Biochemist: The target is a 3'-5' exonuclease from Bacteroidota.

Target sequence: MIKQYNETISDEELRKLPVLQFNGRVTLVDTMDKFYRVINDIGRSGLLGFDTETRPSFRKGRRYNVSLLQLANADHAWLFRLNMTGLPPELTRLLADKNIIKAGVAIRDDIKALKSLTHFEPHGFIDLQNIVADHGIKELGLKKLSAIVLGYSISKSQQVSNWEAPILTDHQQLYAATDAWVCRRIYLALNGREGYCNHHP

Starting minibinder: ETLAEQLSDEYGLYEYVAKRVMAALRANPPPNKKALRRAARAETIRLLGQGEVRAAFYRHFKSEEDRKDFIQFTVNAIDILM

Modelled complex:
């Protein structure tokens, strides 16, 4: 059964909503030692929120390599600093695993950026922009999708920040984790799984 | 962190200018997005013309094309963040 959602949301309506932030565990993976300690745990849920971050360029026609990959389940977000570890084979195997759903917004450019670091065949990716119209939604941006689908706004405050900084601030980490996690929550809501109650006899 | 340290690279310069422009616009909010972009551009240019900020701007962005690109980037970022 497809839930009815508003087609759009105004900036005025958006300002009235509470702000959603990820409140689970955040693990920053900036060394290969940390990478090996966490990589086998990530795919257990079978559904991950997905996002990437890239340092902004101030010159037209110039781009930096993607430097952060975020994967999040219900209560844990892993932030992979790709400028420090690259994109190791164990991570590309996860990104290529058709049995692990990676849900994000406008993911074509994200996948292209990851493939510029090393070759892999992406599988299990879901672009929320490709399914929101089935639910009557005309908005495509994550902030407005969160508002329409979940009833919460999210912060944009760290969107234009230095994702190659030697130390990512707590605000940067929280922002990055929240975006990936919210993508997961939106996917669940659109498929009717968000808010599932335990069946009782 | 000193001002000289903050202005020592391109991102530090951007961050310094963008934060101050946004603070000024929040103190005197423009009525719409078109007015917001105009005010952001004017205030960005004003700050980049002053003192140590001007010196850093010309140090980091040596061509006129690069300086125009930096201004346009900063205005676009402010529009997004506000």
């Amino acid at each position: 059964m497809i839930k009815q959602y508003n087609e759009t949301i105004s900036d005025e309506e958006l300002r009235k909503l509470p702000v959603l932030q990820f409140n689970g565990r955040v693990t920053l993976v900036d060394t290969m030692d940390k990478f090996y300690r966490v990589i086998n745990d990530i795919g257990r849920s079978g559904l991950l929120g997905f996002d990437t971050e890239t340092r902004p360029s101030f010159r037209k026609g110039r781009r930096y390599n993607v430097s952060l990959l975020q994967l999040a389940n219900a209560d844990h977000a892993w932030l992979f600093r790709l400028n420090m570890t690259g994109l190791p084979p164990e991570l590309t195997r996860l990104l290529a695993d058709k049995n692990i759903i990676k849900a994000g917004v406008a993911i074509r450019d994200d996948i292209k950026a990851l493939k510029s670091l090393t070759h892999f065949e992406p599988h299990g990716f879901i672009d929320l922009q490709n399914i929101v119209a089935d639910h009557g939604i005309k908005e495509l941006g994550l902030k407005k999708l969160s508002a329409i689908v979940l009833g919460y706004s999210i912060s944009k405050s760290q969107q234009v920040s230095n994702w190659e900084a030697p130390i990512l601030t707590d605000h940067q980490q929280l922002y990055a984790a929240t975006d990936a996690w919210v993508c997961r929550r939106i996917y669940l809501a659109l498929n009717g799984r968000e808010g599932y109650c335990n069946h009782h006899p | 962190e000193t001002l000289a340290e903050q202005l020592s690279d391109e991102y530090g310069l951007y961050e310094y200018v963008a934060k101050r422009v946004m603070a000024a616009l929040r103190a005197n909010p423009p009525p719409n997005k078109k007015a917001l972009r105009r005010a952001a551009r004017a205030e960005t240019i004003r700050l980049l013309g002053q003192g140590e900020v001007r010196a850093a701007f010309y140090r980091h962005f040596k061509s006129e094309e690069d300086r125009k690109d930096f201004i346009q980037f900063t205005v676009n970022a402010i529009d997004i963040l506000m």

Structural biologist: All structures and outcomes here are computed predictions, untested by experiment.

Biochemist: The binder's Phe70, in helix 5, rests against target Phe58. Does F70N damage binding?

Structural biologist: It does; predicted binding suffers badly, and the starting design remains the parent. No reliable bound arrangement emerges. A small, polar asparagine probably cannot replace the ring's hydrophobic contact.

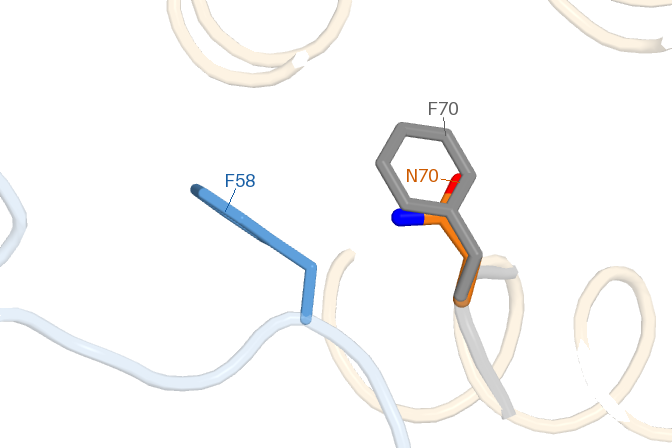
F70N beside target Phe58, with the old side chain gray, the new one orange and the target blue. Only one of the repeated predictions is pictured each time, with dashes for its possible hydrogen bonds; the text goes by what most predictions agree on, which may be fewer bonds.

Biochemist: Binder Asp69, also in helix 5, hydrogen-bonds to the backbone of target Lys60. With D69K, is binding tightened or loosened?

Structural biologist: Loosened, by the look of the prediction, so Asp69 stays. Lysine lies against target Phe58 and Arg59 but loses that bond, and its charge probably suits this basic loop poorly. New contacts from binder Tyr11 don't compensate.

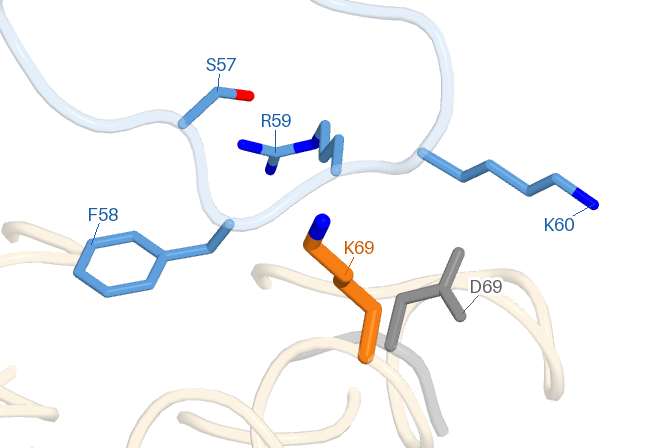
D69K with target Ser57, Phe58, Arg59 and Lys60.

Biochemist: In helix 2, binder Tyr14 touches target Phe58 and Val160. Tell me plainly whether Y14F helps or harms.

Structural biologist: It helps predicted binding greatly, and this becomes the parent. Phenylalanine keeps both contacts, while binder Tyr11 gains hydrogen bonds to the target's Arg55 and Pro56 backbone. Shedding the hydroxyl may let the ring settle better between nonpolar neighbours.

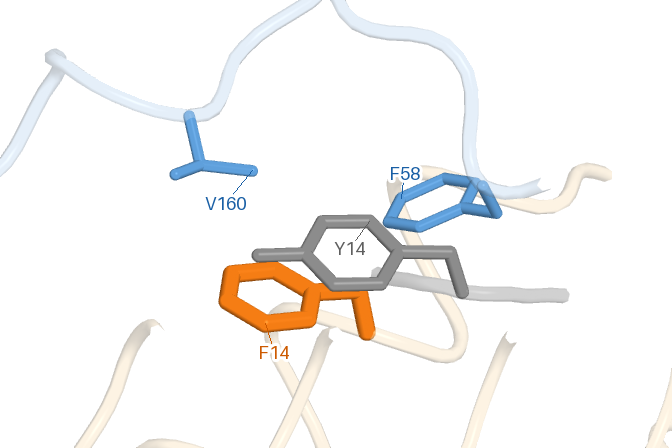
Y14F with target Phe58 and Val160.

Biochemist: Lys62, in a binder loop, makes no lasting target contact. Is K62P an improvement or a regression over the parent?

Structural biologist: A predicted regression, so it is dropped. Proline makes no lasting contact either, and binder Ile80 loses a backbone hydrogen bond to target Lys156. Proline's rigidity might distort the loop, but local contacts offer no explanation.

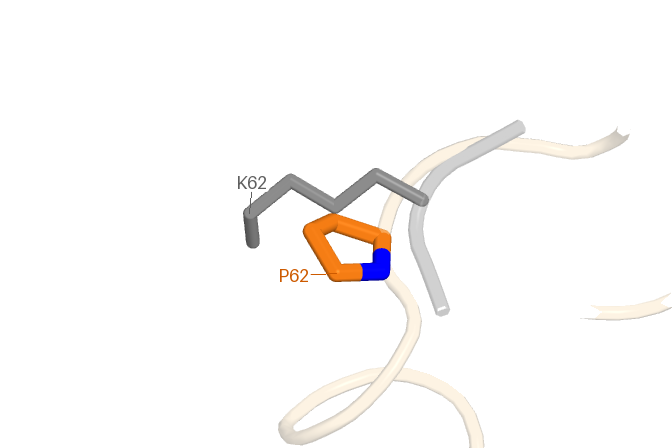
K62P, with no target residue near enough to show.

Biochemist: Binder Phe14 and Phe73, the latter in helix 5, both touch target Phe58 and Val160; Phe73 also meets target Pro56 and Ser57. Does F14A with F73L damage binding?

Structural biologist: It does; modelled binding suffers, and both rings stay. On the target, alanine reaches only Phe58, and leucine Phe58 and Arg59. Reduced coverage of Val160 may be responsible, though neither mutation can be blamed alone.

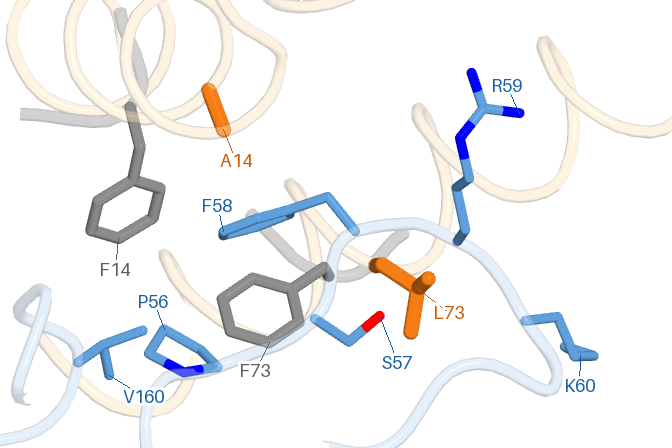
F14A and F73L with target residues including Pro56, Phe58, Arg59 and Val160.

Biochemist: Binder Glu10, in helix 2, touches target Phe58 and salt-bridges to Arg59. Binder Leu81, in helix 5, meets target Lys156. Do E10D and L81Y together tighten or loosen binding?

Structural biologist: They loosen it sharply in the prediction, and neither is kept. Aspartate adds a salt bridge to target Arg55, and tyrosine extends to target Ser157 and Val160. However, binder Tyr11 loses its hydrogen bonds to target Arg55 and Pro56, which may outweigh those gains.

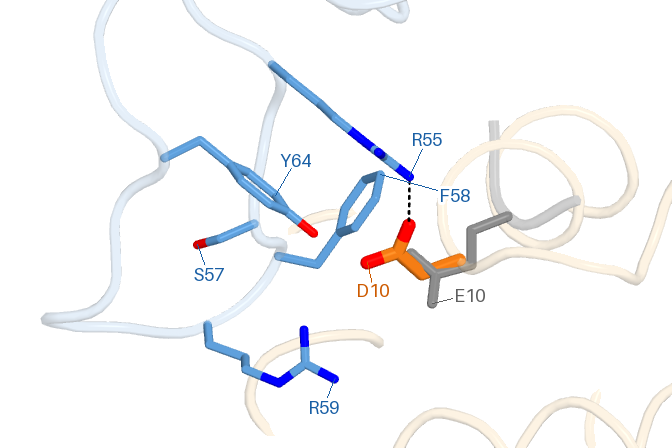
E10D with target residues including Arg55, Phe58 and Arg59.

Biochemist: Besides making those bonds, binder Tyr11 touches target Phe58, Ser161 and Asn162. Binder Lys19, also in helix 2, has no stable target contact. Does Y11W with K19E help or harm?

Structural biologist: It helps computed binding, and both mutations enter the parent. Tryptophan spreads across target Arg55, Pro56, Phe58, Val160, Ser161 and Asn162, while binder Ala77 and Ile80 also reach Val160. The glutamate has no steady partner. The broader ring plausibly makes up for tyrosine's hydrogen bonds, but its effect isn't separated from K19E's.

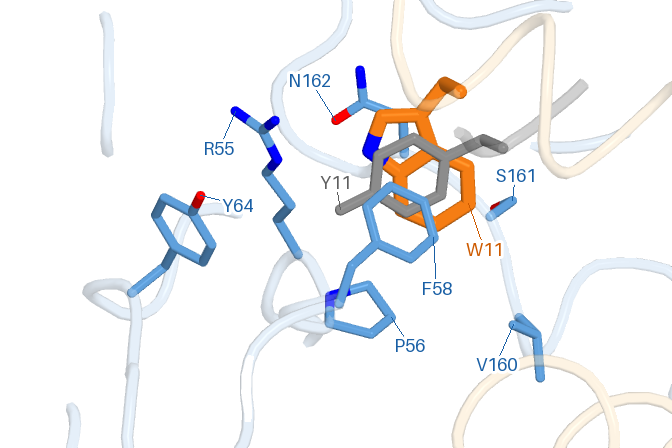
Y11W with target residues including Arg55, Pro56, Phe58, Val160 and Asn162.

Biochemist: In helix 5, binder Asp66 salt-bridges to target Arg59, and binder Phe73 still spans target Pro56, Ser57, Phe58 and Val160. Is D66E with F73I an improvement or a regression?

Structural biologist: A large predicted regression, so the parent stands. Glutamate keeps the salt bridge, but isoleucine touches only target Phe58 and Arg59, and binder Asp69 loses its bond to the target backbone. As with leucine, I suspect the missing ring, though D66E may contribute.

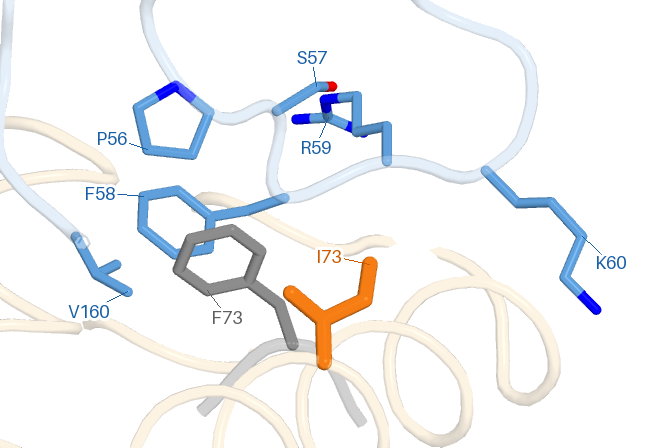
F73I with target residues including Pro56, Ser57, Phe58 and Val160.

Biochemist: Binder Phe14 contacts target Phe58 and Val160; binder Ile80, in helix 5, contacts target Gln159 and Val160. Assess whether F14V with I80S damages binding.

Structural biologist: It does; expected binding suffers severely, and the pair is discarded. Serine forms hydrogen bonds with target Lys156 and Gln159, but neither new residue reaches target Val160, and binder Trp11 loses it too. Polar bonds seemingly cannot replace that hydrophobic cluster.

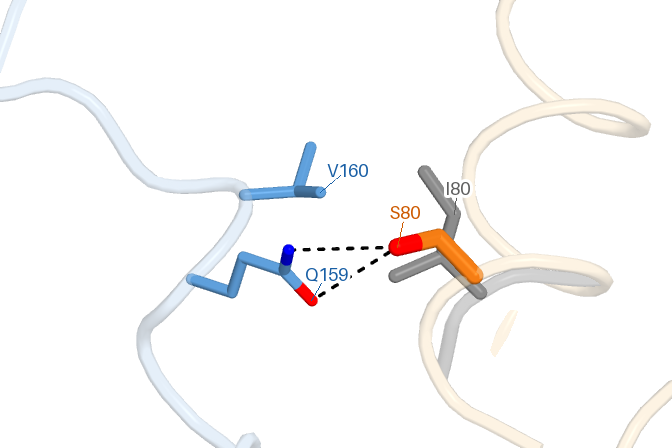
I80S with target Gln159 and Val160.

Biochemist: Take that same Phe14 along with binder Asp69, which touches target Arg59 and bonds to the Lys60 backbone. With F14I and D69E, is binding tightened or loosened?

Structural biologist: Much loosened, going by the prediction, so neither carries forward. Isoleucine retains only target Phe58, and binder Trp11 and Ile80 also lose target Val160. Glutamate keeps the charge but loses the backbone bond. Side-chain shape may matter at both positions.

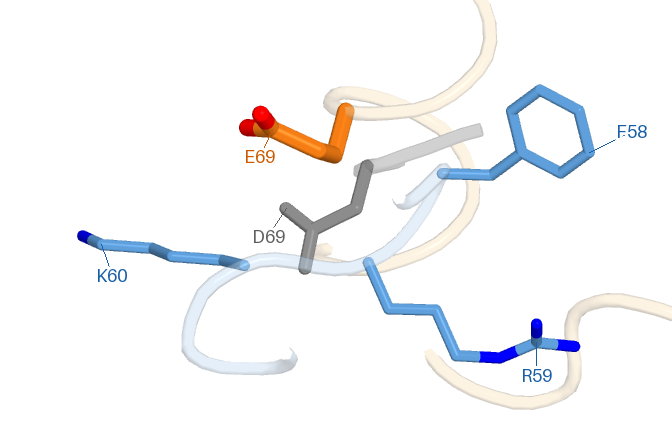
D69E with target Phe58, Arg59 and Lys60.

Biochemist: Back to binder Phe70, against target Phe58. Plainly, does F70K help or harm?

Structural biologist: It harms predicted binding, so Phe70 stays. Lysine still touches target Phe58. Its long hydrocarbon stem may partly imitate the ring, as asparagine could not, but seems a poorer partner.

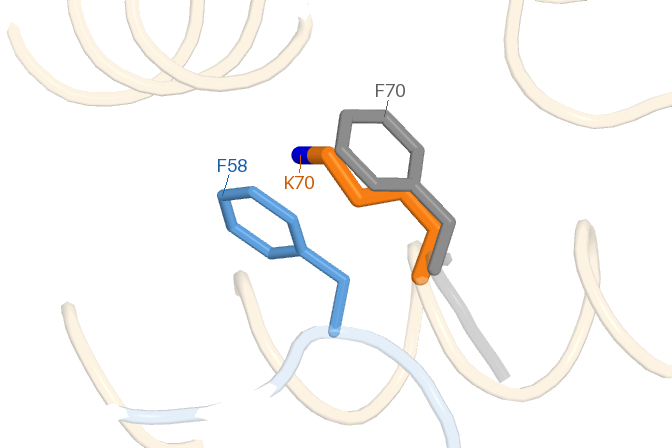
F70K with target Phe58.

Biochemist: Binder Ile80 sits against target Gln159 and Val160. Is I80K an improvement or a regression?

Structural biologist: Neither; it is predicted to perform on par, and the parent is retained. Lysine trades those contacts for a hydrogen bond from its backbone to target Lys156, suggesting that isoleucine's packing is dispensable.

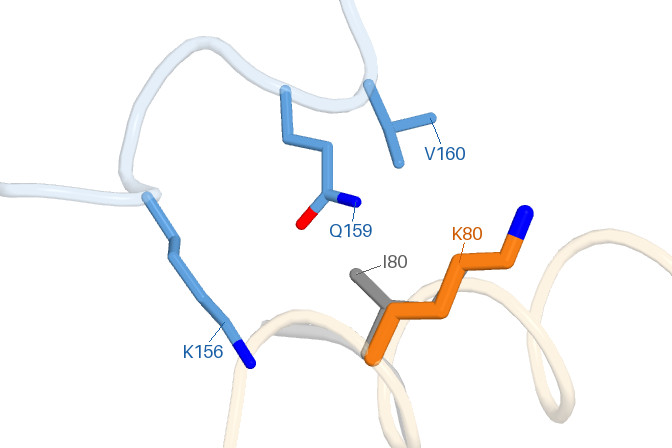
I80K with target Lys156, Gln159 and Val160.

Biochemist: Beside that isoleucine, binder Leu81 now touches target Ser157. Does I80T with L81R damage binding?

Structural biologist: It doesn't; modelled binding is stable, leaving the parent unchanged. Threonine meets target Lys156 and Gln159, while arginine keeps target Ser157 and bonds to the Val160 backbone. Binder Phe14 loses its contact with Val160, so gains and losses may cancel.

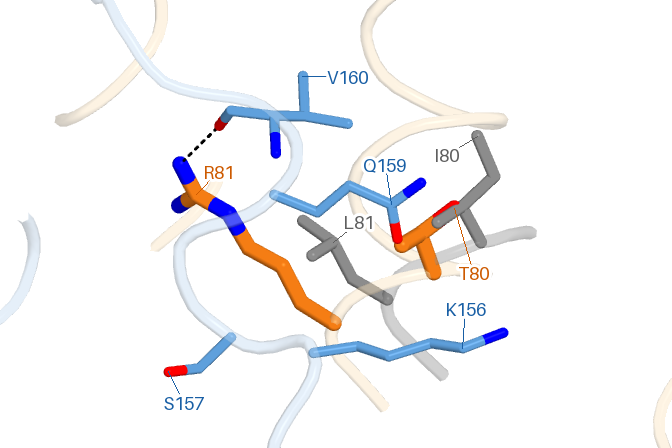
I80T and L81R with target Lys156, Ser157, Gln159 and Val160.

Biochemist: Binder Asp66 pairs with target Arg59, and binder Leu81 meets target Ser157. Do D66Y and L81K tighten or loosen binding?

Structural biologist: They loosen it greatly, as computed, and are set aside. Lysine bonds to the target's Ser157 backbone. Tyrosine touches target Arg59 without a salt bridge, and binder Glu10, His60 and Phe61 all lose hold of that arginine. Removing the acid probably unravels this network, although D66Y isn't assessed alone.

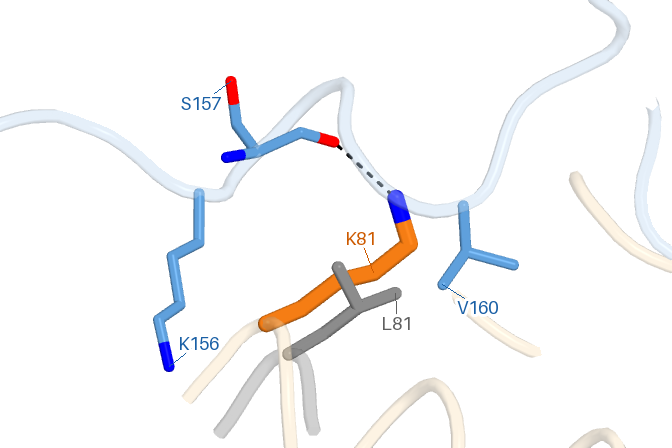
L81K with target Lys156, Ser157 and Val160.

Biochemist: Binder Ser8, in helix 1, has no persistent target contact. Does S8A help or harm?

Structural biologist: Neither, really, in the prediction, so serine stays. Alanine doesn't engage the target either, which probably explains the indifference.

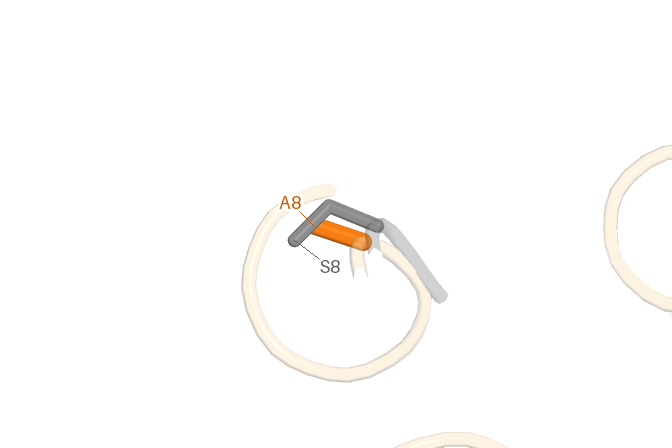
S8A, with no target residue close enough to draw.

Biochemist: Which design comes out best overall?

Structural biologist: The one carrying Y14F, Y11W and K19E. It is predicted to bind far better than the starting design, with a confidently modelled interface.

Its sequence: ETLAEQLSDEWGLFEYVAERVMAALRANPPPNKKALRRAARAETIRLLGQGEVRAAFYRHFKSEEDRKDFIQFTVNAIDILM

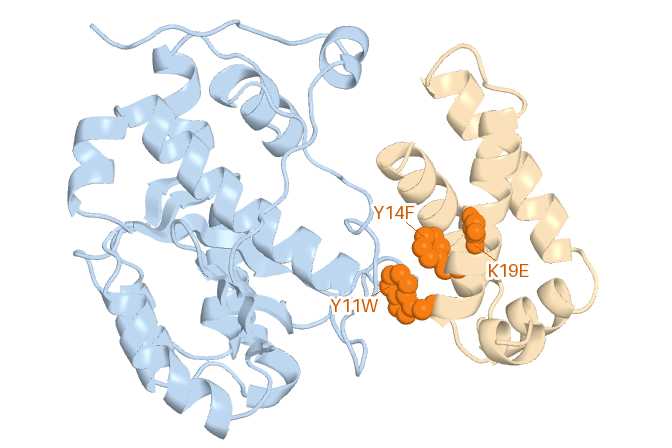
The final complex, with the target pale blue, the binder pale orange and side chains that differ from the start as orange spheres.

Biochemist: What does this target want from a binder?

Structural biologist: The predictions favor aromatic coverage of two target loops, centred on Phe58 and Val160. On the binder, that means phenylalanine at 14, 70 and 73, and tryptophan at 11, whose advantage is seen only alongside K19E. Phenylalanine over tyrosine at 14 is the clearest single gain.

They also favor acids facing the target's basic loop: binder Glu10 and Asp66 pair with target Arg59, supported by binder His60 and Phe61, while binder Asp69 bonds to the backbone of target Lys60. Binder positions 80 and 81 tolerate some polar or basic replacements, and position 8 accepts alanine.

The predictions argue against replacing the central rings with nonaromatic side chains, removing those acids, or putting proline at binder position 62. Even swaps between aspartate and glutamate deserve caution: every variant containing one fares much worse, though each also carries another mutation.